# Redesigning a nanobody against a chitin-binding domain protein

The target is a chitin-binding type-2 domain-containing protein from Cucujiformia.

Target sequence, possibly a single domain of the protein: MRFLIYKSRPVDSLFFVVKKVLIHANGVIECLDQGSFPHPISCKKFISCAKMEDGQLLGWEYTCPKELSFDPIGGMCNWSADVGCNE

Starting nanobody, numbered sequentially along the chain: QVQLQESGGGLVQAGGSLRLSCAASGRTSGIALMGWFRQAPGKEREFVATILWFVGNAYYTDSVKGRFTISRDNAKNTVYLQMNSLKPDDTAVYYCAAAEGRPGKSSDLEDADYWGQGTQVTVSS

Predicted complex (target, then binder):
Amino acid sequence: MRFLIYKSRPVDSLFFVVKKVLIHANGVIECLDQGSFPHPISCKKFISCAKMEDGQLLGWEYTCPKELSFDPIGGMCNWSADVGCNE
Amino acid sequence: QVQLQESGGGLVQAGGSLRLSCAASGRTSGIALMGWFRQAPGKEREFVATILWFVGNAYYTDSVKGRFTISRDNAKNTVYLQMNSLKPDDTAVYYCAAAEGRPGKSSDLEDADYWGQGTQVTVSS
Repeated sequence: MRFLIYKSRPVDSLFFVVKKVLIHANGVIECLDQGSFPHPISCKKFISCAKMEDGQLLGWEYTCPKELSFDPIGGMCNWSADVGCNE
Repeated sequence: QVQLQESGGGLVQAGGSLRLSCAASGRTSGIALMGWFRQAPGKEREFVATILWFVGNAYYTDSVKGRFTISRDNAKNTVYLQMNSLKPDDTAVYYCAAAEGRPGKSSDLEDADYWGQGTQVTVSS
């Protein structure tokens, strides 16, 4: 079956499919679902994904306003002491 | 490349309401974040409110929560700040700000790419 030869990096690709968002090495964001998601490196940052009118999912990386940090439970920026972010 | 024009400021009595507008023109397709700062005489400029341009989520400084509402009209490239229950302490010049979204860069209103000239809001007792 030729399809197995065409599936380069199958383990990494399959693992990324279960995530809601993928940040590529070049900084390009690929969204799998709508919503706001924690940033992998910083609790002061988050990624938000929105569905455009044409049905396309687009994502943006944001920094929470000063004194706020991303709360992954609430899906929004909240006061940094309440979130437990010490950055 | 992008120009921001505020409007809607003025004089209002305490307890009153104002609605500020900020229209973006020029090459606006890259804007990911817009919002408002304010600066009272002799004070540092402070964050007031921001809205995630395409997502629509909004965030506020504590002193305005429950009184101010930020909203957007993506078709007009315009954000609004509805200010209710105004207090003398809300007296300031209000500045519109916008940040672009770029791969590998976090959009951050504190590091906005574009700023308006400001509109005066005066709340009298």

Nothing here is measured in a lab: every structure and every outcome is a computed prediction.

## Tyr59Arg

We begin in the nanobody's CDR2 loop, where Tyr59 rests against the target's Phe46, Pro65, Met76 and Cys77. The first step puts arginine there.

Predicted binding is sharply reduced, and the model can no longer place the nanobody reliably. Those four target residues form a nonpolar patch, and the likely trouble is burying a positive charge with nothing to balance it. We keep the starting design.

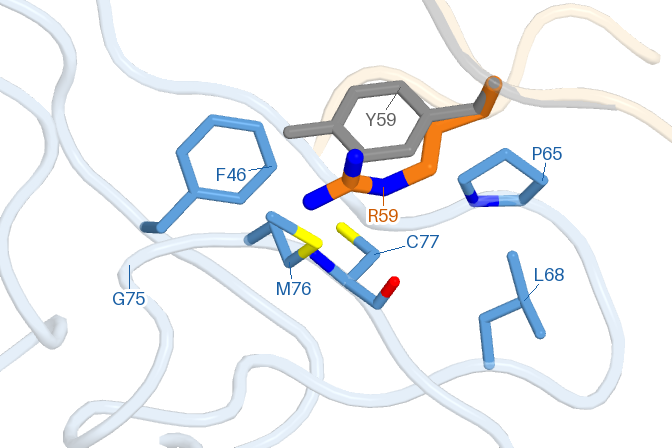
Tyr59Arg is laid onto the earlier design's pose, with the old side chain in gray, the new one in orange, and target residues including Phe46, Pro65, Met76 and Cys77 in blue. Dashes in these pictures mark polar contacts in a single prediction; the discussion ignores those that don't recur across predictions.

## Tyr59Phe

Next, the same tyrosine loses only its hydroxyl, leaving an aromatic ring to face that patch.

Predicted binding is essentially unchanged. Phe59 still meets the target's Phe46, Met76 and Cys77, though not Pro65. Elsewhere, the binder's Lys65 gains a hydrogen bond to target Asn78, and its Glu110 gains one to the backbone of target Lys66. The hydroxyl appears dispensable, but with no net benefit we stay with tyrosine.

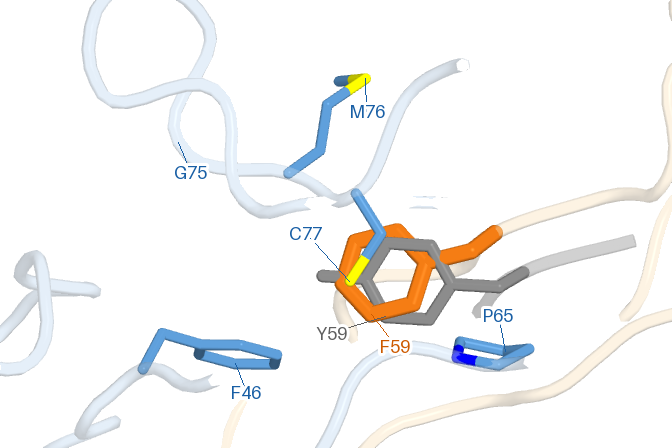
Tyr59Phe is shown with the target's Phe46, Pro65, Met76 and Cys77.

## Tyr59Leu

Now we exchange the ring of Tyr59 for leucine, a smaller, branched hydrocarbon.

This mutation is predicted to be harmless, though no real gain. Leu59 touches the target's Pro65, Met76 and Cys77 and gives up Phe46, while the bond from binder Glu110 to the backbone of target Lys66 appears again. The patch seems to accept a nonpolar partner whether or not it is aromatic. The starting design remains the best so far.

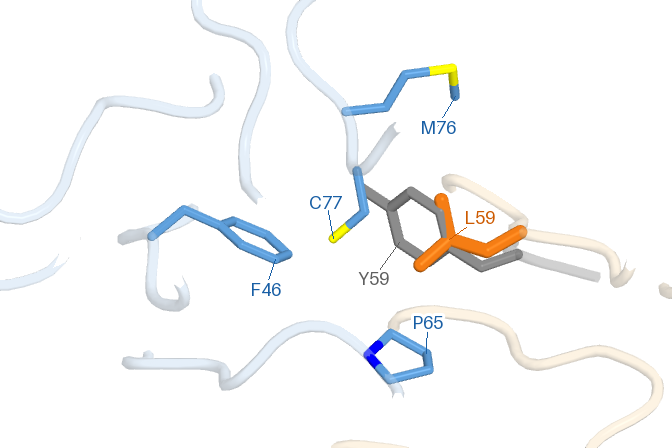
Tyr59Leu is shown beside target residues Phe46, Pro65, Met76 and Cys77.

## Gly104Glu

Let's move to CDR3, where the binder's Gly104 only grazes the target's Gly27. This step substitutes glutamate.

The mutation is expected to reduce affinity greatly, and no dependable binding arrangement emerges. So light a contact does not explain so large a loss. Glycine may permit a bend or a close approach that other residues cannot manage, and we leave it in place.

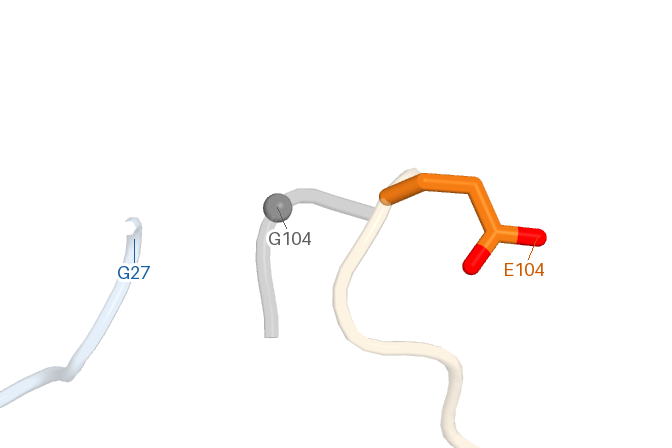
Gly104Glu is shown near the target's Gly27.

## Gly104Pro

We take the same glycine, at the edge of target Gly27, and try proline, which is uncharged and rigid.

Predicted binding is reduced, and the nanobody's placement is again uncertain. Proline restricts the backbone and has no amide hydrogen to donate. With both replacements faring poorly, charge alone is an unlikely explanation, and the loop probably depends on glycine's small size or flexibility. Gly104 stays.

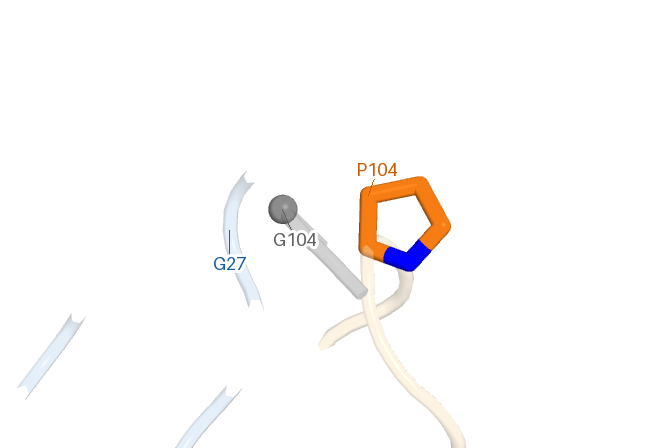
Gly104Pro is shown with target residue Gly27.

## Lys105Asn

One position along, the binder's Lys105 makes a faint contact with the target's Glu61. We replace it with the shorter, neutral asparagine.

This is predicted to be harmful, and it leaves no trustworthy complex to inspect. Lysine might offer some attraction to the glutamate or help shape CDR3, but the contacts do not settle the matter. We keep Lys105.

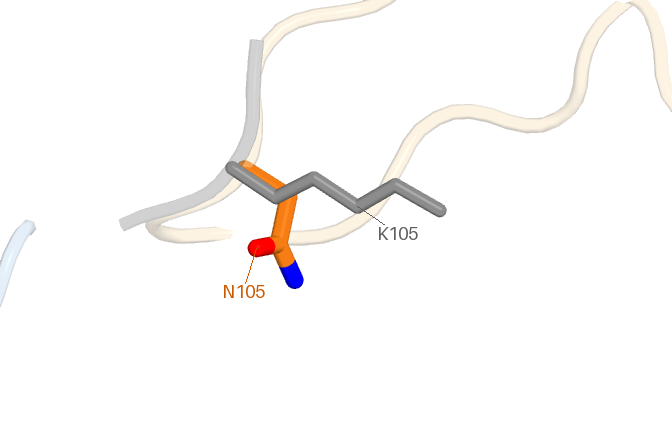
Lys105Asn is shown with no target residue close enough to be drawn.

## Leu33Lys

In CDR1, the binder's Leu33 leans on the target's Tyr62. Here we introduce lysine.

The mutation is predicted to diminish binding severely, and the model finds no convincing way to dock the two proteins. A plausible reading is that leucine gives the tyrosine a snug nonpolar surface, whereas a charged amine prefers to stay in water. We discard the mutation.

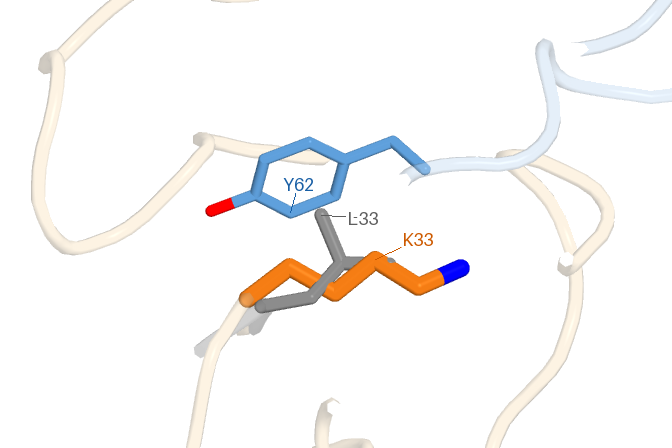
Leu33Lys is laid onto the earlier design's pose beside the target's Tyr62.

## Val55Thr

Back in CDR2, the binder's Val55 brushes the target's Ser48, Cys49 and Ala50. Threonine keeps its branched shape while trading one methyl group for a hydroxyl.

Predicted binding is greatly improved, and this becomes the best design so far. Thr55 itself makes only light contact with target Ser48 and Ala50. The new hydrogen bond is elsewhere, from binder Tyr59 to the backbone of target Cys77. A polar group may suit this rim position and let CDR2 settle differently, although the contacts hardly account for the size of the gain.

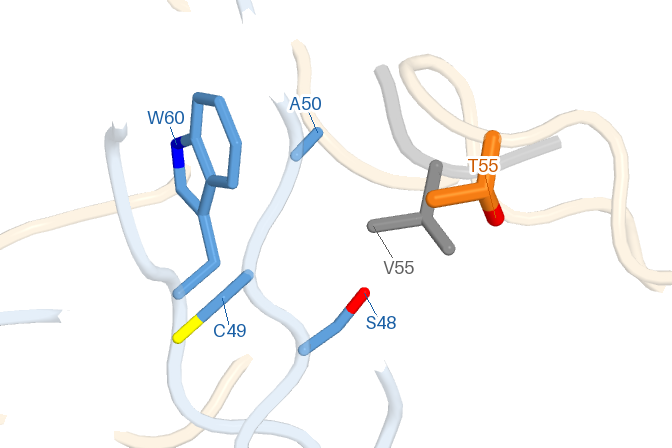
Val55Thr is shown with the target's Ser48, Cys49, Ala50 and Trp60.

## Leu52Lys

Carrying Thr55 forward, we turn to Leu52 in CDR2, which sits against two target rings, Phe46 and Tyr62. It becomes lysine.

We see a steep drop in predicted binding, with no reliable model of the complex. Leucine probably fits closely against those rings, and lysine both changes that shape and brings a charge into nonpolar surroundings. We retain Leu52.

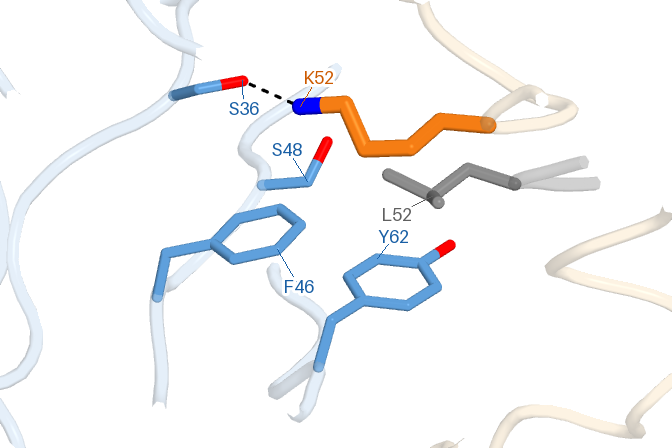
Leu52Lys is shown among target residues Ser36, Phe46, Ser48 and Tyr62.

## Ser107Val

The binder's Ser107, in CDR3, forms backbone-to-backbone hydrogen bonds with the target's Glu61 and Thr63, and also touches Tyr62. This step changes it to valine.

The mutation is expected to enhance affinity, so we adopt it alongside Thr55. Val107 keeps all of those contacts. Three more appear elsewhere: binder Phe54 with target Leu58, binder Thr55 more firmly with target Ala50, and binder Pro103 with target Val28.

Why might that help? The backbone bonds pair CDR3 with a target strand, and valine, branched at its beta carbon, favors an extended backbone. It also offers the tyrosine a more hydrophobic neighbor.

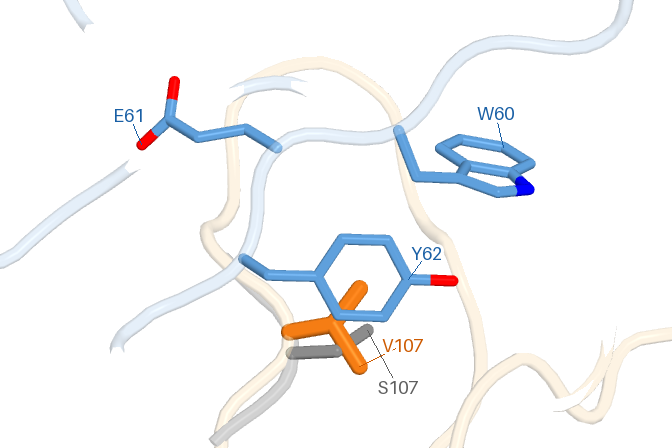
Ser107Val is shown next to the target's Trp60, Glu61 and Tyr62.

## Tyr59Ala

In the best design so far, Tyr59 touches the target's Pro65, Leu68 and Cys77, and hydrogen-bonds to the Cys77 backbone. We cut it back to alanine.

This is predicted to boost binding, and Ala59 joins the mutations we carry forward. It contacts target Met76 and Cys77. The binder's Leu52 and Asn57 now reach Met76 too, and its Val107 reaches target Trp60, although its Pro103 leaves target Val28.

Removing the ring may let CDR2 close around the methionine, which would outweigh the lost hydrogen bond. Phenylalanine and leucine, tried in the starting design, may have been too bulky to allow that.

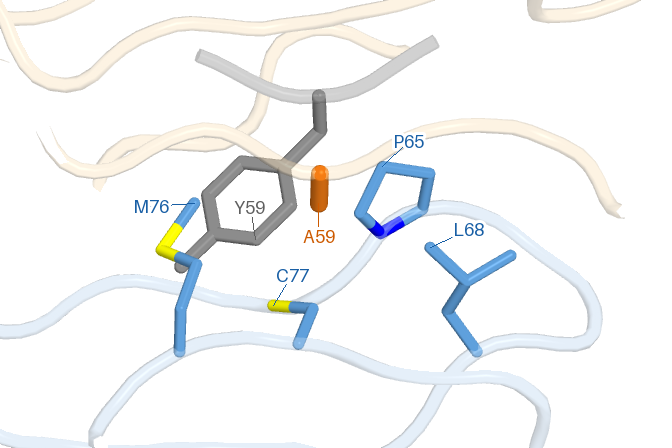
Tyr59Ala is shown with target residues Pro65, Leu68, Met76 and Cys77.

## Leu33His

We return to Leu33, the CDR1 partner of the target's Tyr62, and try histidine.

Predicted binding is reduced. His33 makes no consistent contact with the target. The binder also loses the backbone bond from Ala32 to target Tyr62, the backbone bond from Gly104 to target Gly27, and the contact of Phe47 with target Leu68. Its Leu109 newly meets target Phe46 and Tyr62 and pairs with the Thr63 backbone, suggesting a rearranged interface. Like lysine, histidine is probably too polar for this spot, so leucine stays.

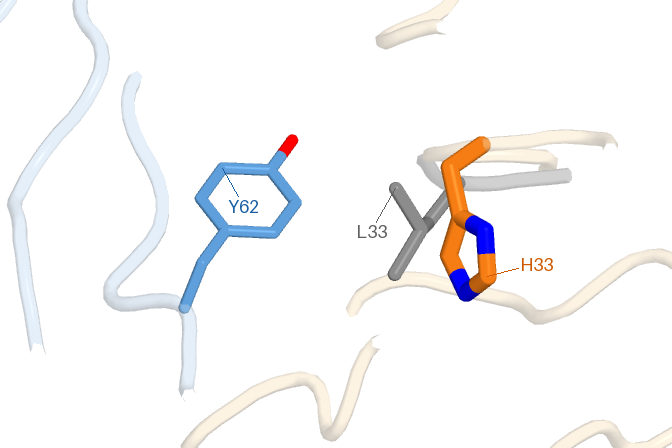
Leu33His is shown beside the target's Tyr62.

## Phe54Leu

Phe54, in the binder's CDR2, lies against the target's Met52, Leu58 and Trp60. This step replaces it with leucine.

Predicted binding is about unchanged. Leu54 keeps target Met52 and Leu58 and trades Trp60 for Ala50, while the backbone bond from binder Ala32 to target Tyr62 disappears. This hydrophobic surface seems able to accommodate either shape. We continue with Phe54.

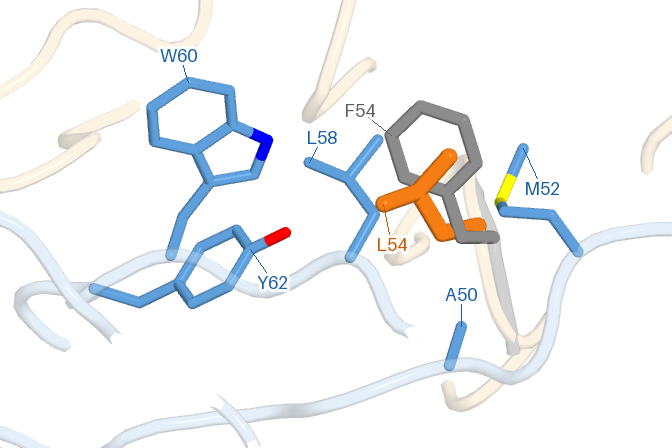
Phe54Leu is shown with the target's Ala50, Met52, Leu58, Trp60 and Tyr62.

## Ala59Pro

The binder's Ala59 currently touches target Met76 and Cys77. We try proline, another compact nonpolar residue.

The mutation is predicted to diminish binding. Pro59 holds only Cys77, and the binder's Leu52 and Asn57 both lose Met76. Binder Phe47 also loses target Leu68, while binder Pro103 regains target Val28. Proline's constrained backbone may disturb the way CDR2 surrounds the methionine, so compactness alone seems insufficient. We keep alanine.

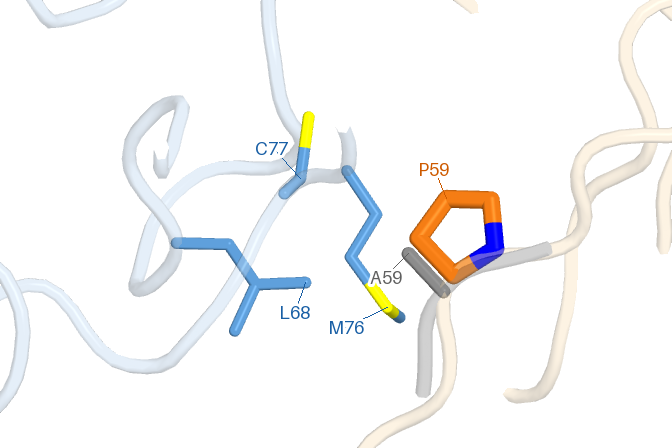
Ala59Pro is shown near target residues Leu68, Met76 and Cys77.

## Ser106Asn

In CDR3, the binder's Ser106 rests on target Glu61 and hydrogen-bonds to Glu61, Thr63 and the Thr63 backbone. We substitute the larger, still polar asparagine.

This is predicted to be harmless but brings no clear benefit. Asn106 retains the contact with Glu61 and one bond to Thr63. The backbone bonds from binder Ala32 to target Tyr62 and from binder Gly104 to target Gly27 are lost. Apparently the interface can spare several hydrogen bonds. Serine remains in the best design so far.

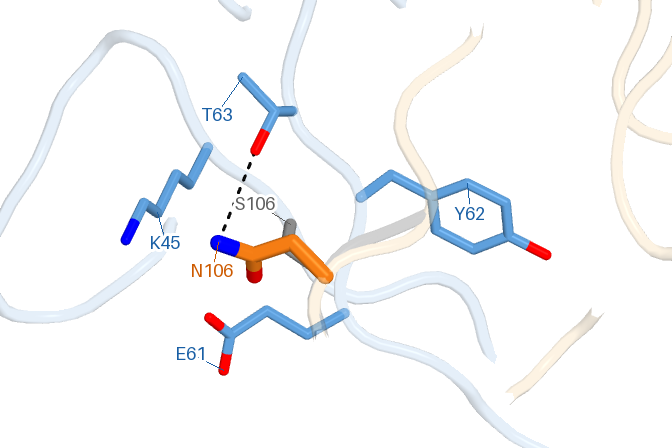
Ser106Asn is shown with the target's Lys45, Glu61, Tyr62 and Thr63.

## Ser106Ala

Now we change the same serine to alanine, removing the hydroxyl it presents to target Glu61 and Thr63.

Predicted binding is once more about the same. Ala106 touches target Glu61 and Tyr62 and makes no hydrogen bonds to the target. Serine's bonds may do little more than replace those it would make with water, which also fits the asparagine result. We do not adopt the mutation.

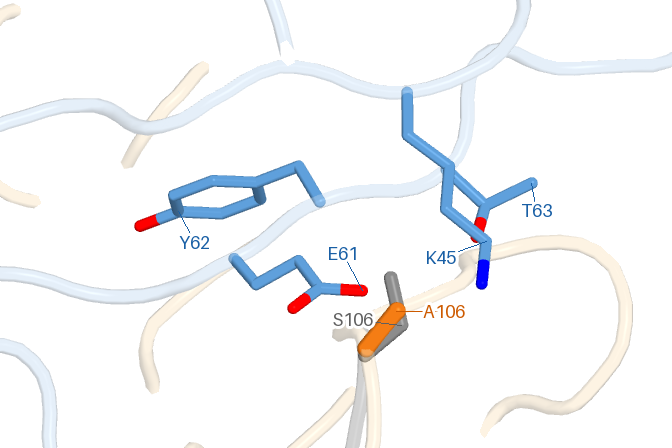
Ser106Ala is shown beside target residues Lys45, Glu61, Tyr62 and Thr63.

## Leu52Phe

The binder's Leu52 now touches the target's Phe46, Tyr62 and Met76. We enlarge it to phenylalanine.

This is expected to reduce affinity. Phe52 keeps both aromatic partners but contacts target Cys77 in place of Met76. The binder's Asn57 and Ala59 lose Met76 as well, and its Phe54 loses target Leu58. The ring probably wedges CDR2 away from the surface. Taken with the lysine result, this suggests that both size and nonpolar character matter here, and we keep leucine.

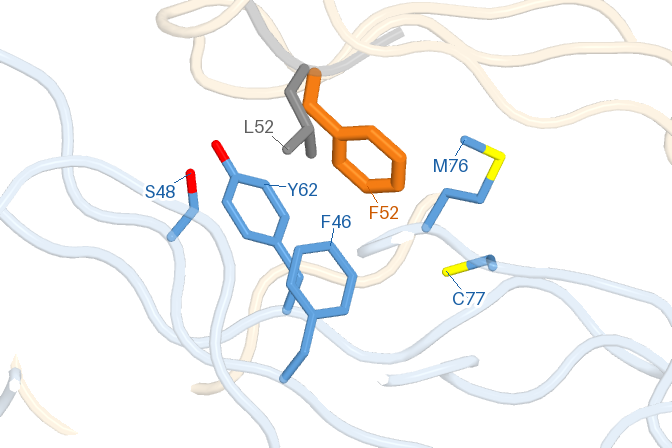
Leu52Phe is shown with the target's Phe46, Ser48, Tyr62, Met76 and Cys77.

## What this target wants from a binder

The best design overall is Val55Thr/Tyr59Ala/Ser107Val. Its predicted binding is greatly improved over the starting nanobody, and its interface is modelled with confidence.

Final sequence: QVQLQESGGGLVQAGGSLRLSCAASGRTSGIALMGWFRQAPGKEREFVATILWFTGNAAYTDSVKGRFTISRDNAKNTVYLQMNSLKPDDTAVYYCAAAEGRPGKSVDLEDADYWGQGTQVTVSS

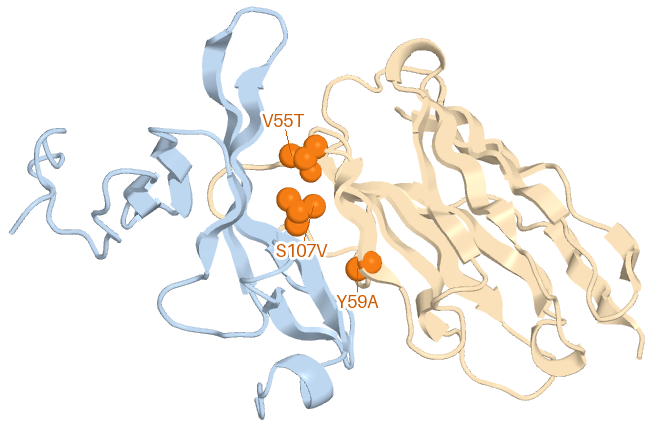
The whole final complex is shown with the target in pale blue, the binder in pale orange, and the side chains that differ from the start as orange spheres.

The predictions favor a nonpolar center built around the target's Phe46, Trp60, Tyr62 and Met76. On the binder, that means leucine at 33 and 52, a hydrophobic residue such as phenylalanine or leucine at 54, and a small alanine at 59 that appears to leave room for its neighbors to reach Met76. Threonine is preferred to valine at 55, although it is not among the firm contacts in the final model.

In CDR3, they favor valine at 107, its backbone paired with the target's Glu61 and Thr63. They also favor keeping Lys105 and Gly104, whose backbone bonds to target Gly27 in the final design. Position 106 is more forgiving and accepts serine, asparagine or alanine.

The changes to avoid, according to these predictions, are a positive charge at binder positions 33, 52 or 59, histidine at 33, a bulky ring at 52, proline at 59 or 104, and glutamate at 104. On this surface, a close nonpolar fit and a well-placed backbone appear to matter more than the number of side-chain hydrogen bonds.